# Nanobody variants against a Rosoideae cystatin domain-containing protein

The target was a cystatin domain-containing protein from Rosoideae incertae sedis.

Target sequence: MLRARYVLALLTVLFPLLAAGTEQNDASGWKPVLDISDRLVIDIGKFAVYEYDQNNHKDLVFQNVTEGAYKDVKEGTQYRLVITVRDNDSTLNPNPVYQAIVFRRPWDRFKKLLSFVQISN

Starting nanobody, numbered sequentially rather than by an antibody scheme: EVQLVESGGGLVQAGGSLRLSCAASGFTVSNNYMGWYRQAPGKQRVVVASILILGFTDYPDSVKGRFTISRDNAKNTVYLQMNSLKPEDTAVYYCAKGDHARAPIDHWGQGTQVTVSS

Predicted structure:
Amino acid sequence: MLRARYVLALLTVLFPLLAAGTEQNDASGWKPVLDISDRLVIDIGKFAVYEYDQNNHKDLVFQNVTEGAYKDVKEGTQYRLVITVRDNDSTLNPNPVYQAIVFRRPWDRFKKLLSFVQISN
Amino acid sequence: EVQLVESGGGLVQAGGSLRLSCAASGFTVSNNYMGWYRQAPGKQRVVVASILILGFTDYPDSVKGRFTISRDNAKNTVYLQMNSLKPEDTAVYYCAKGDHARAPIDHWGQGTQVTVSS
Repeated sequence: MLRARYVLALLTVLFPLLAAGTEQNDASGWKPVLDISDRLVIDIGKFAVYEYDQNNHKDLVFQNVTEGAYKDVKEGTQYRLVITVRDNDSTLNPNPVYQAIVFRRPWDRFKKLLSFVQISN
Repeated sequence: EVQLVESGGGLVQAGGSLRLSCAASGFTVSNNYMGWYRQAPGKQRVVVASILILGFTDYPDSVKGRFTISRDNAKNTVYLQMNSLKPEDTAVYYCAKGDHARAPIDHWGQGTQVTVSS
């Protein structure tokens, strides 16, 4: 159900992971996405794959988001996602992994793909 | 060829510390899920530390606050710092790799013995 990330409702829009995201010392300002299966996170991942396919004439099929982070920026939130896909054009690496960065503006749900890079060995 | 080589195990008194190292070759540690697992005699192999591609770490309650996983990307090496060791930490410790956090473990090291005497 709804989890501990809602415990600090007063601070959730700005600091939703105050205690639950205690991990490494975060000098970069990125905070972990605690519910990687959240509909918003999945929709952002699907958007990233779709945008990349359109702009690069690729045939990637979204599979899942396996890690996520977010960072509040001016007028919105950046999401950094590790995304698994099926690459229909590749026999050697049919299930590659990508890292995407997506900006999202919440009041109109505008999204922009800022980065989409294959994670290599 | 993927290889994981653990070192740093040994005998230590309760309350002591050890640092385990996992030297990796054939892949880039920062591009993969990496974990430390342990197996005590007669028990199942269980995770004691994980580090994700994005750098976040996770630990079970039994070791949280005592164990720290880290990685040195320049040396392609993963570490497990173990402090405040207890006799129940006695086990063979394994370094493990998966393509990502939701993928099965696809390579294991040979393991290094850690023995904590009372």

Every structure and binding outcome here was computed, not measured.

## 1. Position 58

Lysine in place of Asp58 improved predicted binding. The aspartate, in CDR2, had no lasting contact with the target, whereas the lysine lay against target Leu8 and Leu18 in a shifted pose. Its long hydrocarbon stem may have suited those leucines better than a short carboxylate. This variant became the baseline.

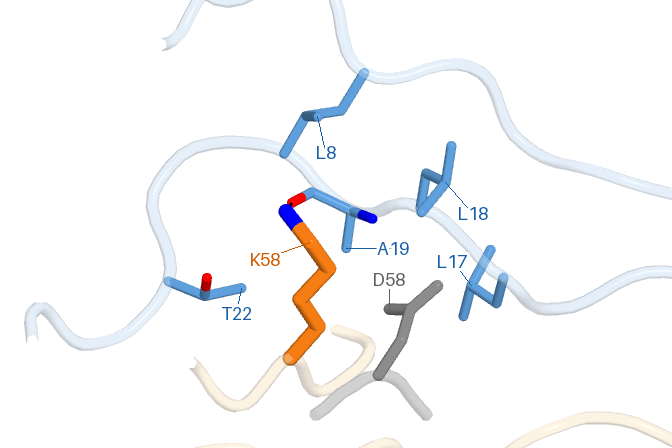
Lysine in place of Asp58 near target Leu8 and Leu18, with the old side chain gray, the new one orange and target residues blue. Each close-up shows one of several predicted models, with close polar atoms joined by dashes; only those that persist from model to model count as bonds in the text.

## 2. Positions 33 and 101

Threonine in place of Tyr33 (CDR1) and leucine in place of Ala101 (CDR3) made a poorer predicted binder. Both original residues had only grazed the target, as did the threonine. The leucine reached target Thr84 and Asn95, but the pose moved, and contacts with target Thr66, Ile119 and Asn121 were lost, possibly outweighing that gain.

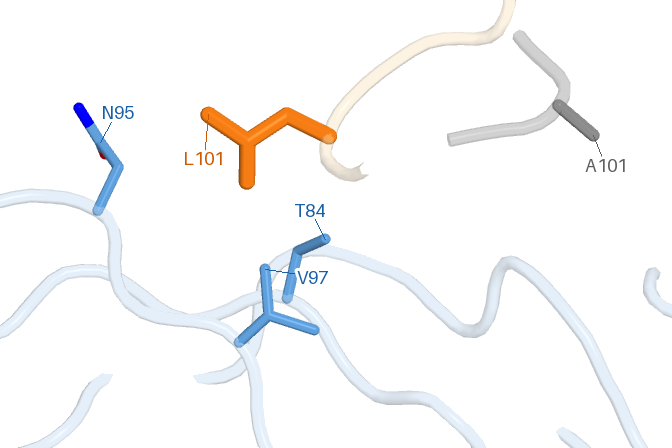
Leucine in place of Ala101 near target Thr84 and Asn95, with the old binder overlaid on the new pose.

## 3. Positions 31 and 33

Valine in place of Asn31 with tryptophan in place of Tyr33 was predicted to weaken binding. In CDR1, Asn31 had touched target Ile119 and Ser120 and hydrogen-bonded to the latter's backbone. Valine, lacking a polar group, kept only Ile119. Tryptophan rested against target Pro16, but binder Phe27 and Asn32 both let go of target Asn121.

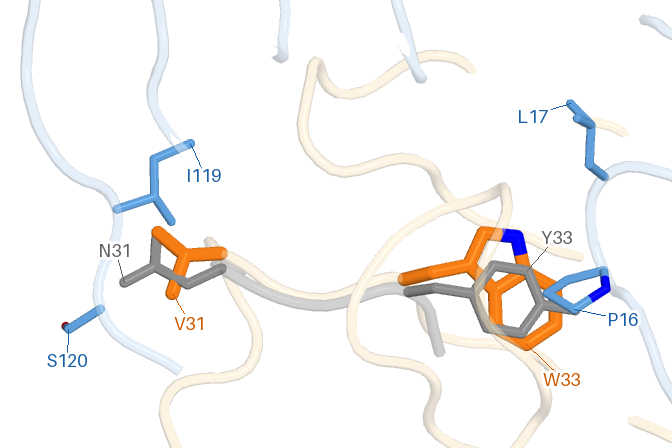
Valine in place of Asn31 and tryptophan in place of Tyr33, near target Pro16, Ile119 and Ser120.

## 4. Positions 54 and 100

With glutamine in place of Leu54 and asparagine in place of His100, predicted binding was greatly reduced. Leu54 in CDR2 had covered target Glu67, Gly68, Arg80 and Val82, while His100 in CDR3 had met target Thr66 and Thr84. Polar amides may have fitted these strands poorly, but no reliable pose emerged to show how.

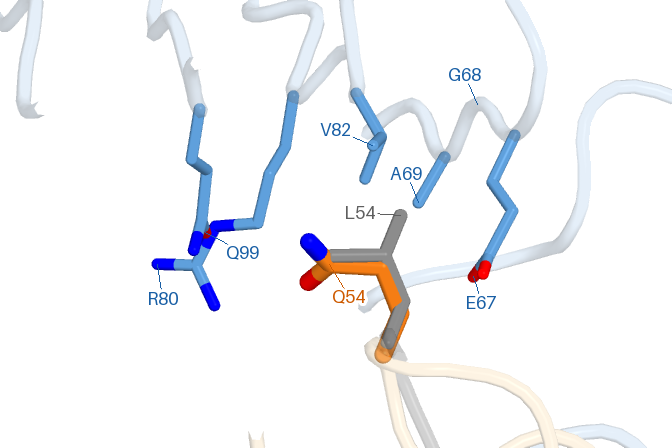
Glutamine in place of Leu54, overlaid on the earlier pose near target Glu67, Arg80 and Val82.

## 5. Positions 52 and 105

Glycine in place of Leu52 (CDR2) plus proline in place of Ile105 (CDR3) was predicted to be harmful. Glycine kept little of the leucine's contact with target Glu67, and proline gave up target Pro16. In the shifted pose, binder Thr28 gained a hydrogen bond to target Asn121, but binder Phe27, Asn32 and Arg102 lost contacts. Neither mutation could be blamed alone.

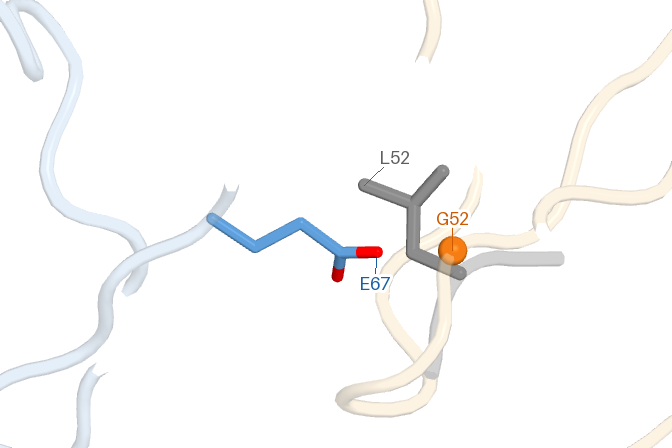
Glycine in place of Leu52 beside target Glu67.

## 6. Positions 52 and 58

The variant with valine in place of Leu52 and glycine in place of Lys58 was expected to be a weaker binder. Valine retained target Glu67 and added Ala19, while glycine lost target Leu8 and Leu18. Binder Phe27 and Asn32 also released target Asn121. New hydrogen bonds to the target's Leu17 backbone apparently did not compensate.

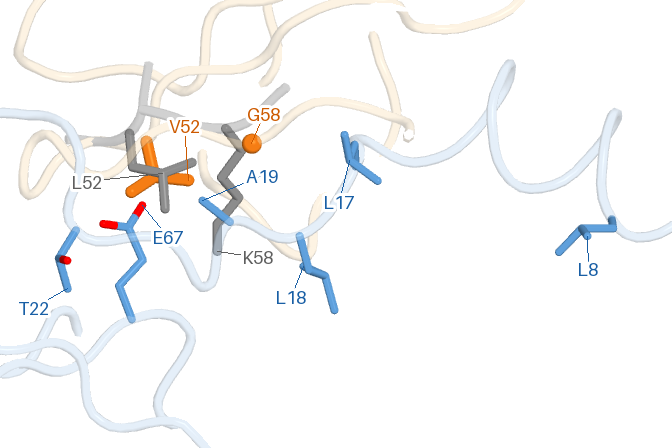
Valine in place of Leu52 and glycine in place of Lys58, near target Leu8, Leu18 and Glu67.

## 7. Positions 99 and 100

Lysine in place of Asp99 and leucine in place of His100 were together predicted to strengthen binding. The aspartate had only brushed target Asn121, while the longer lysine hydrogen-bonded to the backbone of target Asn95. Leucine kept target Thr66 and exchanged Thr84 for Val97, a hydrophobic partner. These CDR3 gains seemingly outweighed the contacts that binder Phe27, Asn32 and Arg102 lost as the pose moved. Both mutations entered the baseline.

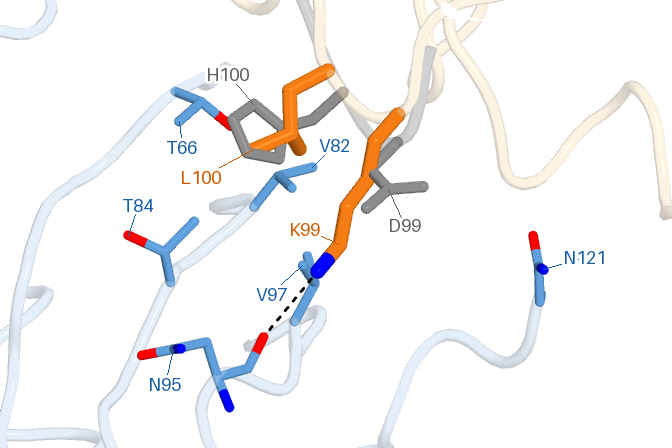
Lysine in place of Asp99 and leucine in place of His100, near target Thr66, Asn95 and Val97.

## 8. Positions 31 and 52

Glutamine in place of Asn31 with glycine in place of Leu52 left predicted binding essentially unchanged. Glutamine, also an amide, preserved the asparagine's contacts, and its backbone added a hydrogen bond to target Asn121. The pose shifted, packing against target Glu67 thinned, and binder Leu54 reached target Gln99. Gains and losses may have cancelled, and the baseline stayed.

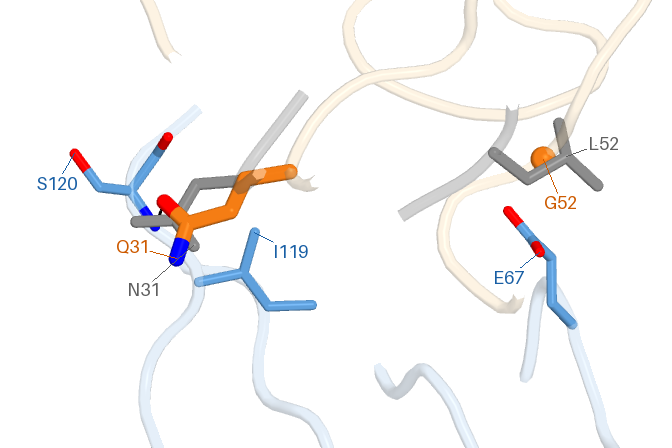
Glutamine in place of Asn31 and glycine in place of Leu52, near target Glu67, Ile119 and Ser120.

## 9. Position 31

Leucine in place of Asn31 reduced predicted binding. It still touched target Ile119 in an altered pose, but lost both packing and hydrogen bonding with Ser120. Leaving this position without any hydrogen bond to the target's C-terminal end was the likely cost.

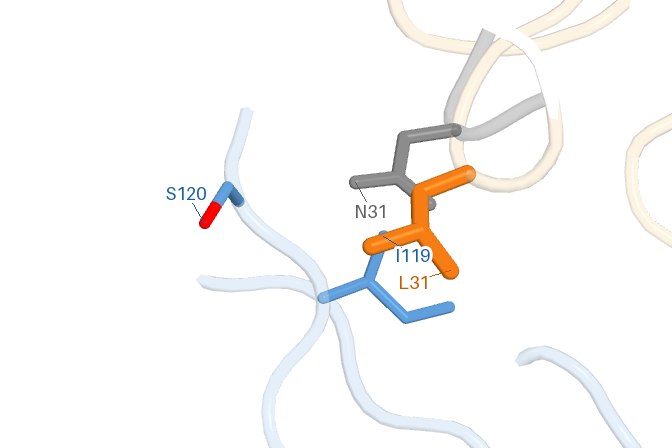
Leucine in place of Asn31 beside target Ile119 and Ser120.

## 10. Positions 31 and 100

Aspartate in place of Asn31 and valine in place of Leu100 gave a better predicted binder. Aspartate kept target Ile119 and traded Ser120 for a hydrogen bond from its own backbone to target Asn121. The compact, branched valine touched target Thr84 as well as Thr66 and Val97, and binder Lys99 also settled against Val97. A snugger CDR3 fit was plausible, though neither mutation was tested alone. Both were carried forward.

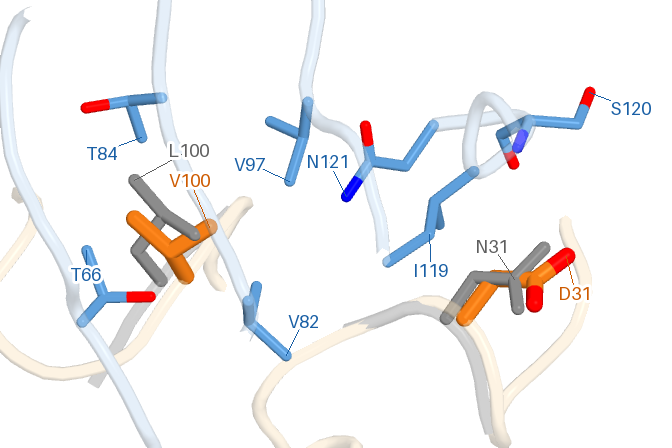
Aspartate in place of Asn31 and valine in place of Leu100, near target Thr84, Val97, Ile119 and Asn121.

## 11. Positions 52 and 99

Threonine in place of Leu52 with proline in place of Lys99 was predicted to be very harmful. Threonine stayed against target Glu67 and added a hydrogen bond to it. Proline kept a backbone hydrogen bond to target Asn121 but lost the lysine's bond to Asn95 and its packing against Val97 and Asn121. The pose changed, and binder Val100 left target Thr84.

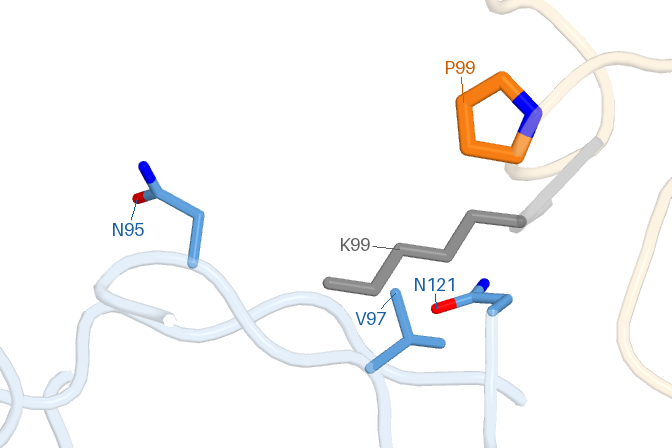
Proline in place of Lys99 near target Asn95, Val97 and Asn121.

## 12. Positions 52 and 99

Predicted binding was reduced by glycine in place of Leu52 with proline in place of Lys99. Proline shed the same contacts as before, and glycine scarcely reached target Glu67 in the shifted pose. The drop was smaller than with threonine at 52, perhaps because binder Val100 held on to target Thr84.

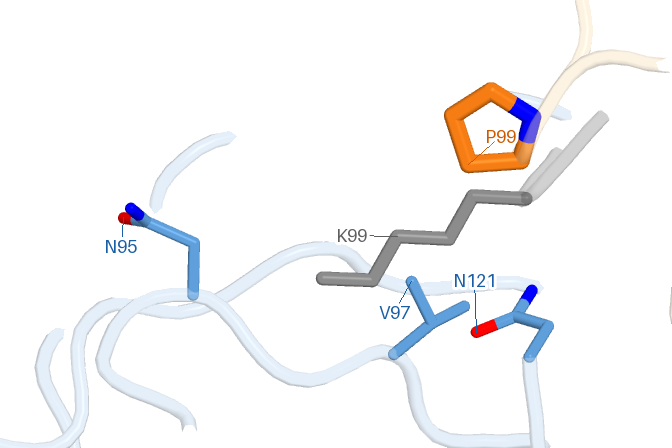
Proline in place of Lys99 beside target Asn95, Val97 and Asn121.

## 13. Positions 56 and 100

Tyrosine in place of Phe56 and phenylalanine in place of Val100 produced a poorer predicted binder. In CDR2, tyrosine kept target Pro32 and Ala69 but lost Lys31. The new phenylalanine met the same residues as valine, yet binder Lys99 lost target Val97. Either the added hydroxyl or the bulkier CDR3 could have been responsible.

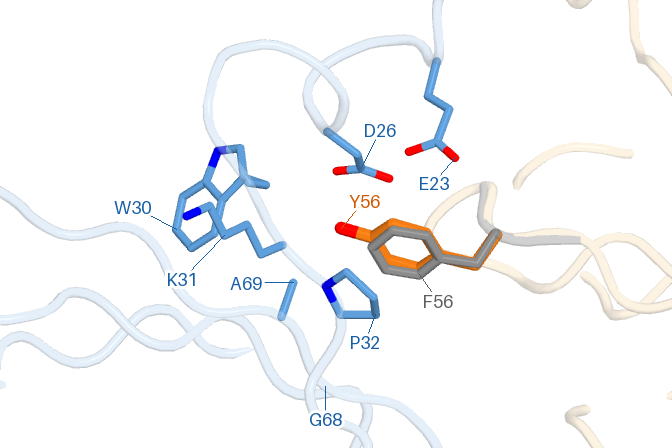
Tyrosine in place of Phe56 near target Lys31, Pro32 and Ala69, with the old binder overlaid on the new pose.

## 14. Position 53

Tryptophan in place of Ile53 was predicted to weaken binding severely. This CDR2 isoleucine had nestled against target Val82 and Ile119 while its backbone hydrogen-bonded to target Glu67. The variant could not be placed with any certainty, suggesting that the large indole did not fit there.

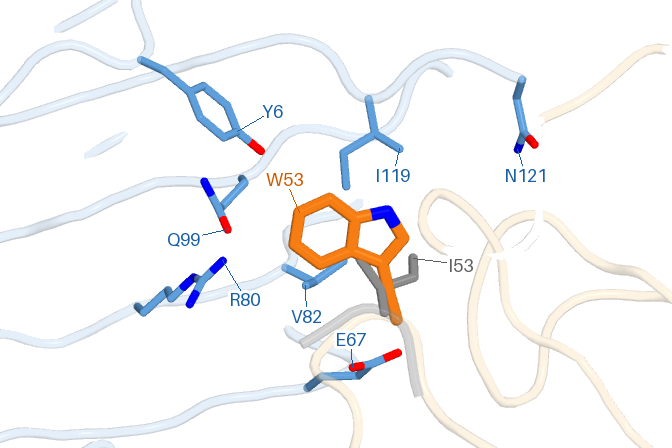
Tryptophan in place of Ile53 near target Glu67, Val82 and Ile119.

## 15. Positions 31 and 100

With glutamine in place of Asp31 and threonine in place of Val100, the nanobody was expected to be a weaker binder. Glutamine added packing and a hydrogen bond at target Ser120, and binder Arg102 reached target Thr66, but threonine lost target Thr84. Threonine resembles valine with a hydroxyl replacing a methyl, so poorer nonpolar packing may have outweighed the gains.

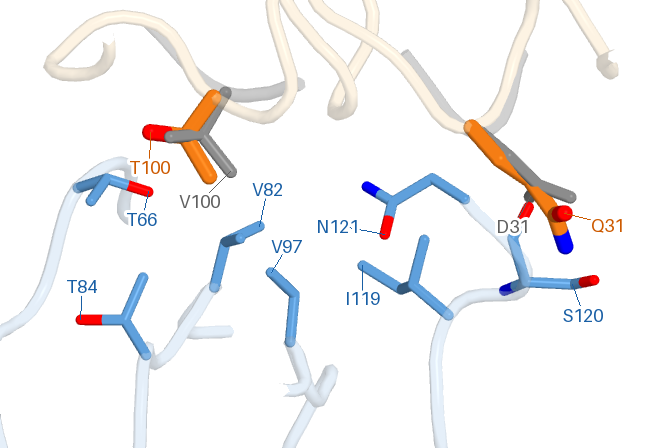
Glutamine in place of Asp31 and threonine in place of Val100, near target Thr66, Thr84 and Ser120.

## 16. Position 56

Methionine in place of Phe56 was predicted to be harmful. The ring had spanned target Lys31, Pro32 and Ala69, whereas methionine held only Pro32, and binder Lys99 slipped off target Val97. A flexible hydrophobic chain apparently could not replace the flat phenyl surface.

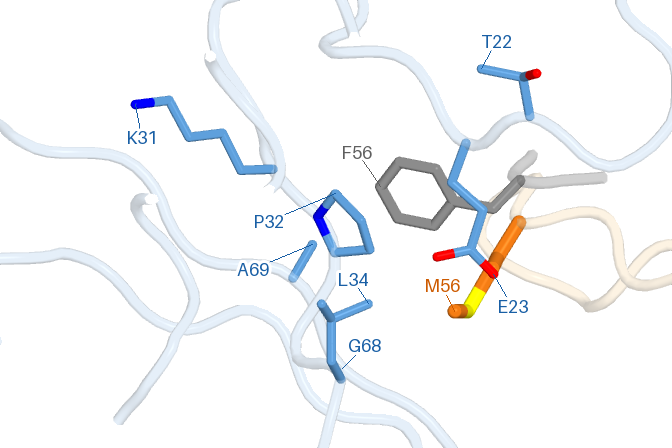
Methionine in place of Phe56 near target Lys31, Pro32 and Ala69.

## 17. Position 100

Asparagine in place of Val100 sharply reduced predicted binding. It kept target Thr66 but lost Thr84 and Val97. As the pose moved, binder Arg102 gained target Thr66, but binder Lys99 parted from target Asn95 and Val97. This single mutation suggested that nonpolar packing at 100 also helped position its neighbor.

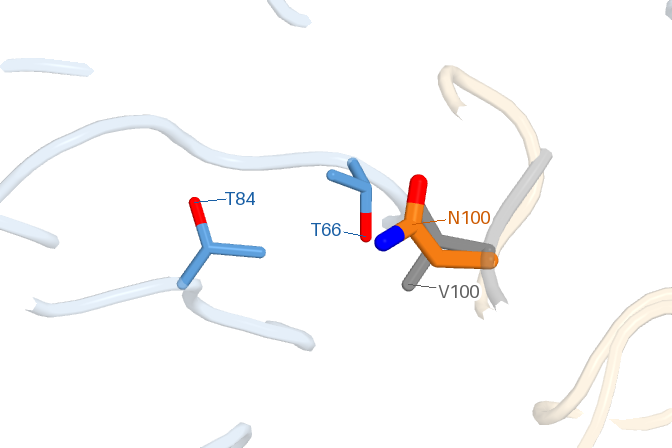
Asparagine in place of Val100 near target Thr66 and Thr84, with the old binder overlaid on the new pose.

## 18. Positions 31 and 56

Lysine in place of Asp31 and alanine in place of Phe56 made a far poorer predicted binder. Alanine, probably too short, maintained none of the ring's contacts. The new lysine reversed the charge at 31 and kept target Ile119, but both it and binder Lys99 lost their hold on target Asn121 in a shifted pose.

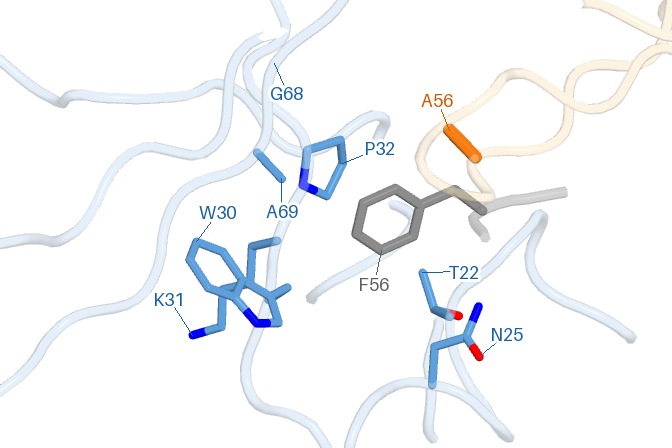
Alanine in place of Phe56 near target Lys31, Pro32 and Ala69.

## 19. Positions 54 and 99

Phenylalanine in place of Leu54 with proline in place of Lys99 was predicted to weaken binding greatly. Phenylalanine kept the leucine's contacts and added target Leu81 and Gln99, but binder Ile53 lost target Ile119. Proline again retained only the backbone bond to target Asn121. The ring's own effect could not be separated from the proline's.

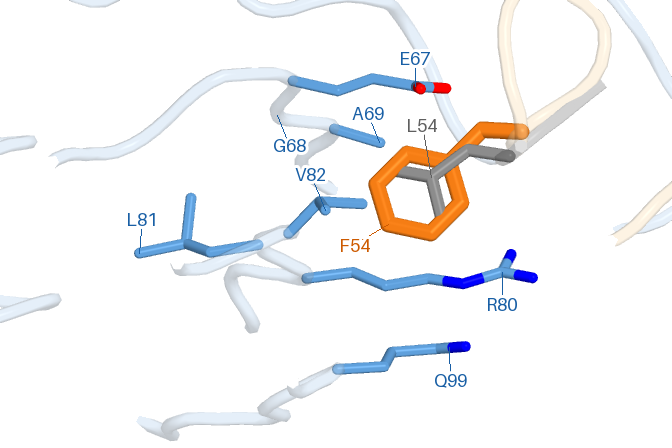
Phenylalanine in place of Leu54 near target Glu67, Leu81, Val82 and Gln99.

## What the predictions favor

Variant 10 was the best overall, a far better predicted binder than the start, with a confidently modelled interface. It carried aspartate in place of Asn31, lysine in place of both Asp58 and Asp99, and valine in place of His100.

Final sequence: EVQLVESGGGLVQAGGSLRLSCAASGFTVSDNYMGWYRQAPGKQRVVVASILILGFTKYPDSVKGRFTISRDNAKNTVYLQMNSLKPEDTAVYYCAKGKVARAPIDHWGQGTQVTVSS

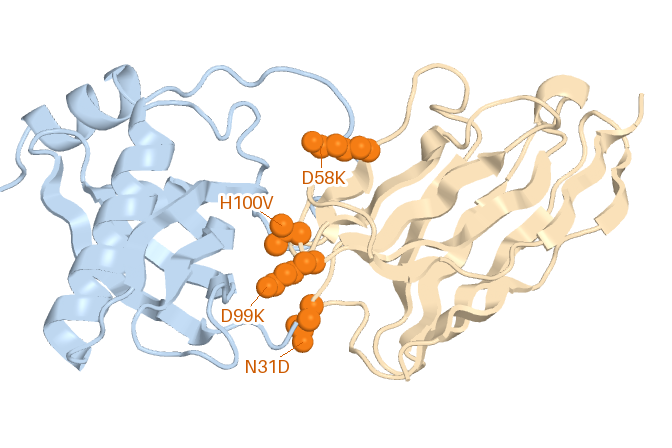
The final complex, with the target pale blue, the binder pale orange and side chains that differ from the start as orange spheres.

In CDR2, the predictions favored aliphatic Ile53 and Leu54 against target Val82, with both backbones hydrogen-bonded to target Glu67, and the Phe56 ring across target Lys31, Pro32 and Ala69. Binder Leu52 appeared less critical. Binder Lys58 helped when introduced, although it had no steady contact in the final model.

In CDR3, they favored a compact hydrophobic residue at 100 against target Thr66, Thr84 and Val97, beside a lysine at 99 long enough to reach the target's Asn95 backbone. In CDR1, they favored a polar residue at 31 that preserved a hydrogen bond to target Ser120 or Asn121.

The clearest things to avoid were tryptophan at 53, asparagine at 100, methionine at 56 and leucine at 31. Proline at 99, alanine at 56 and replacements for Leu54 also looked unfavorable, but were tested only alongside other mutations.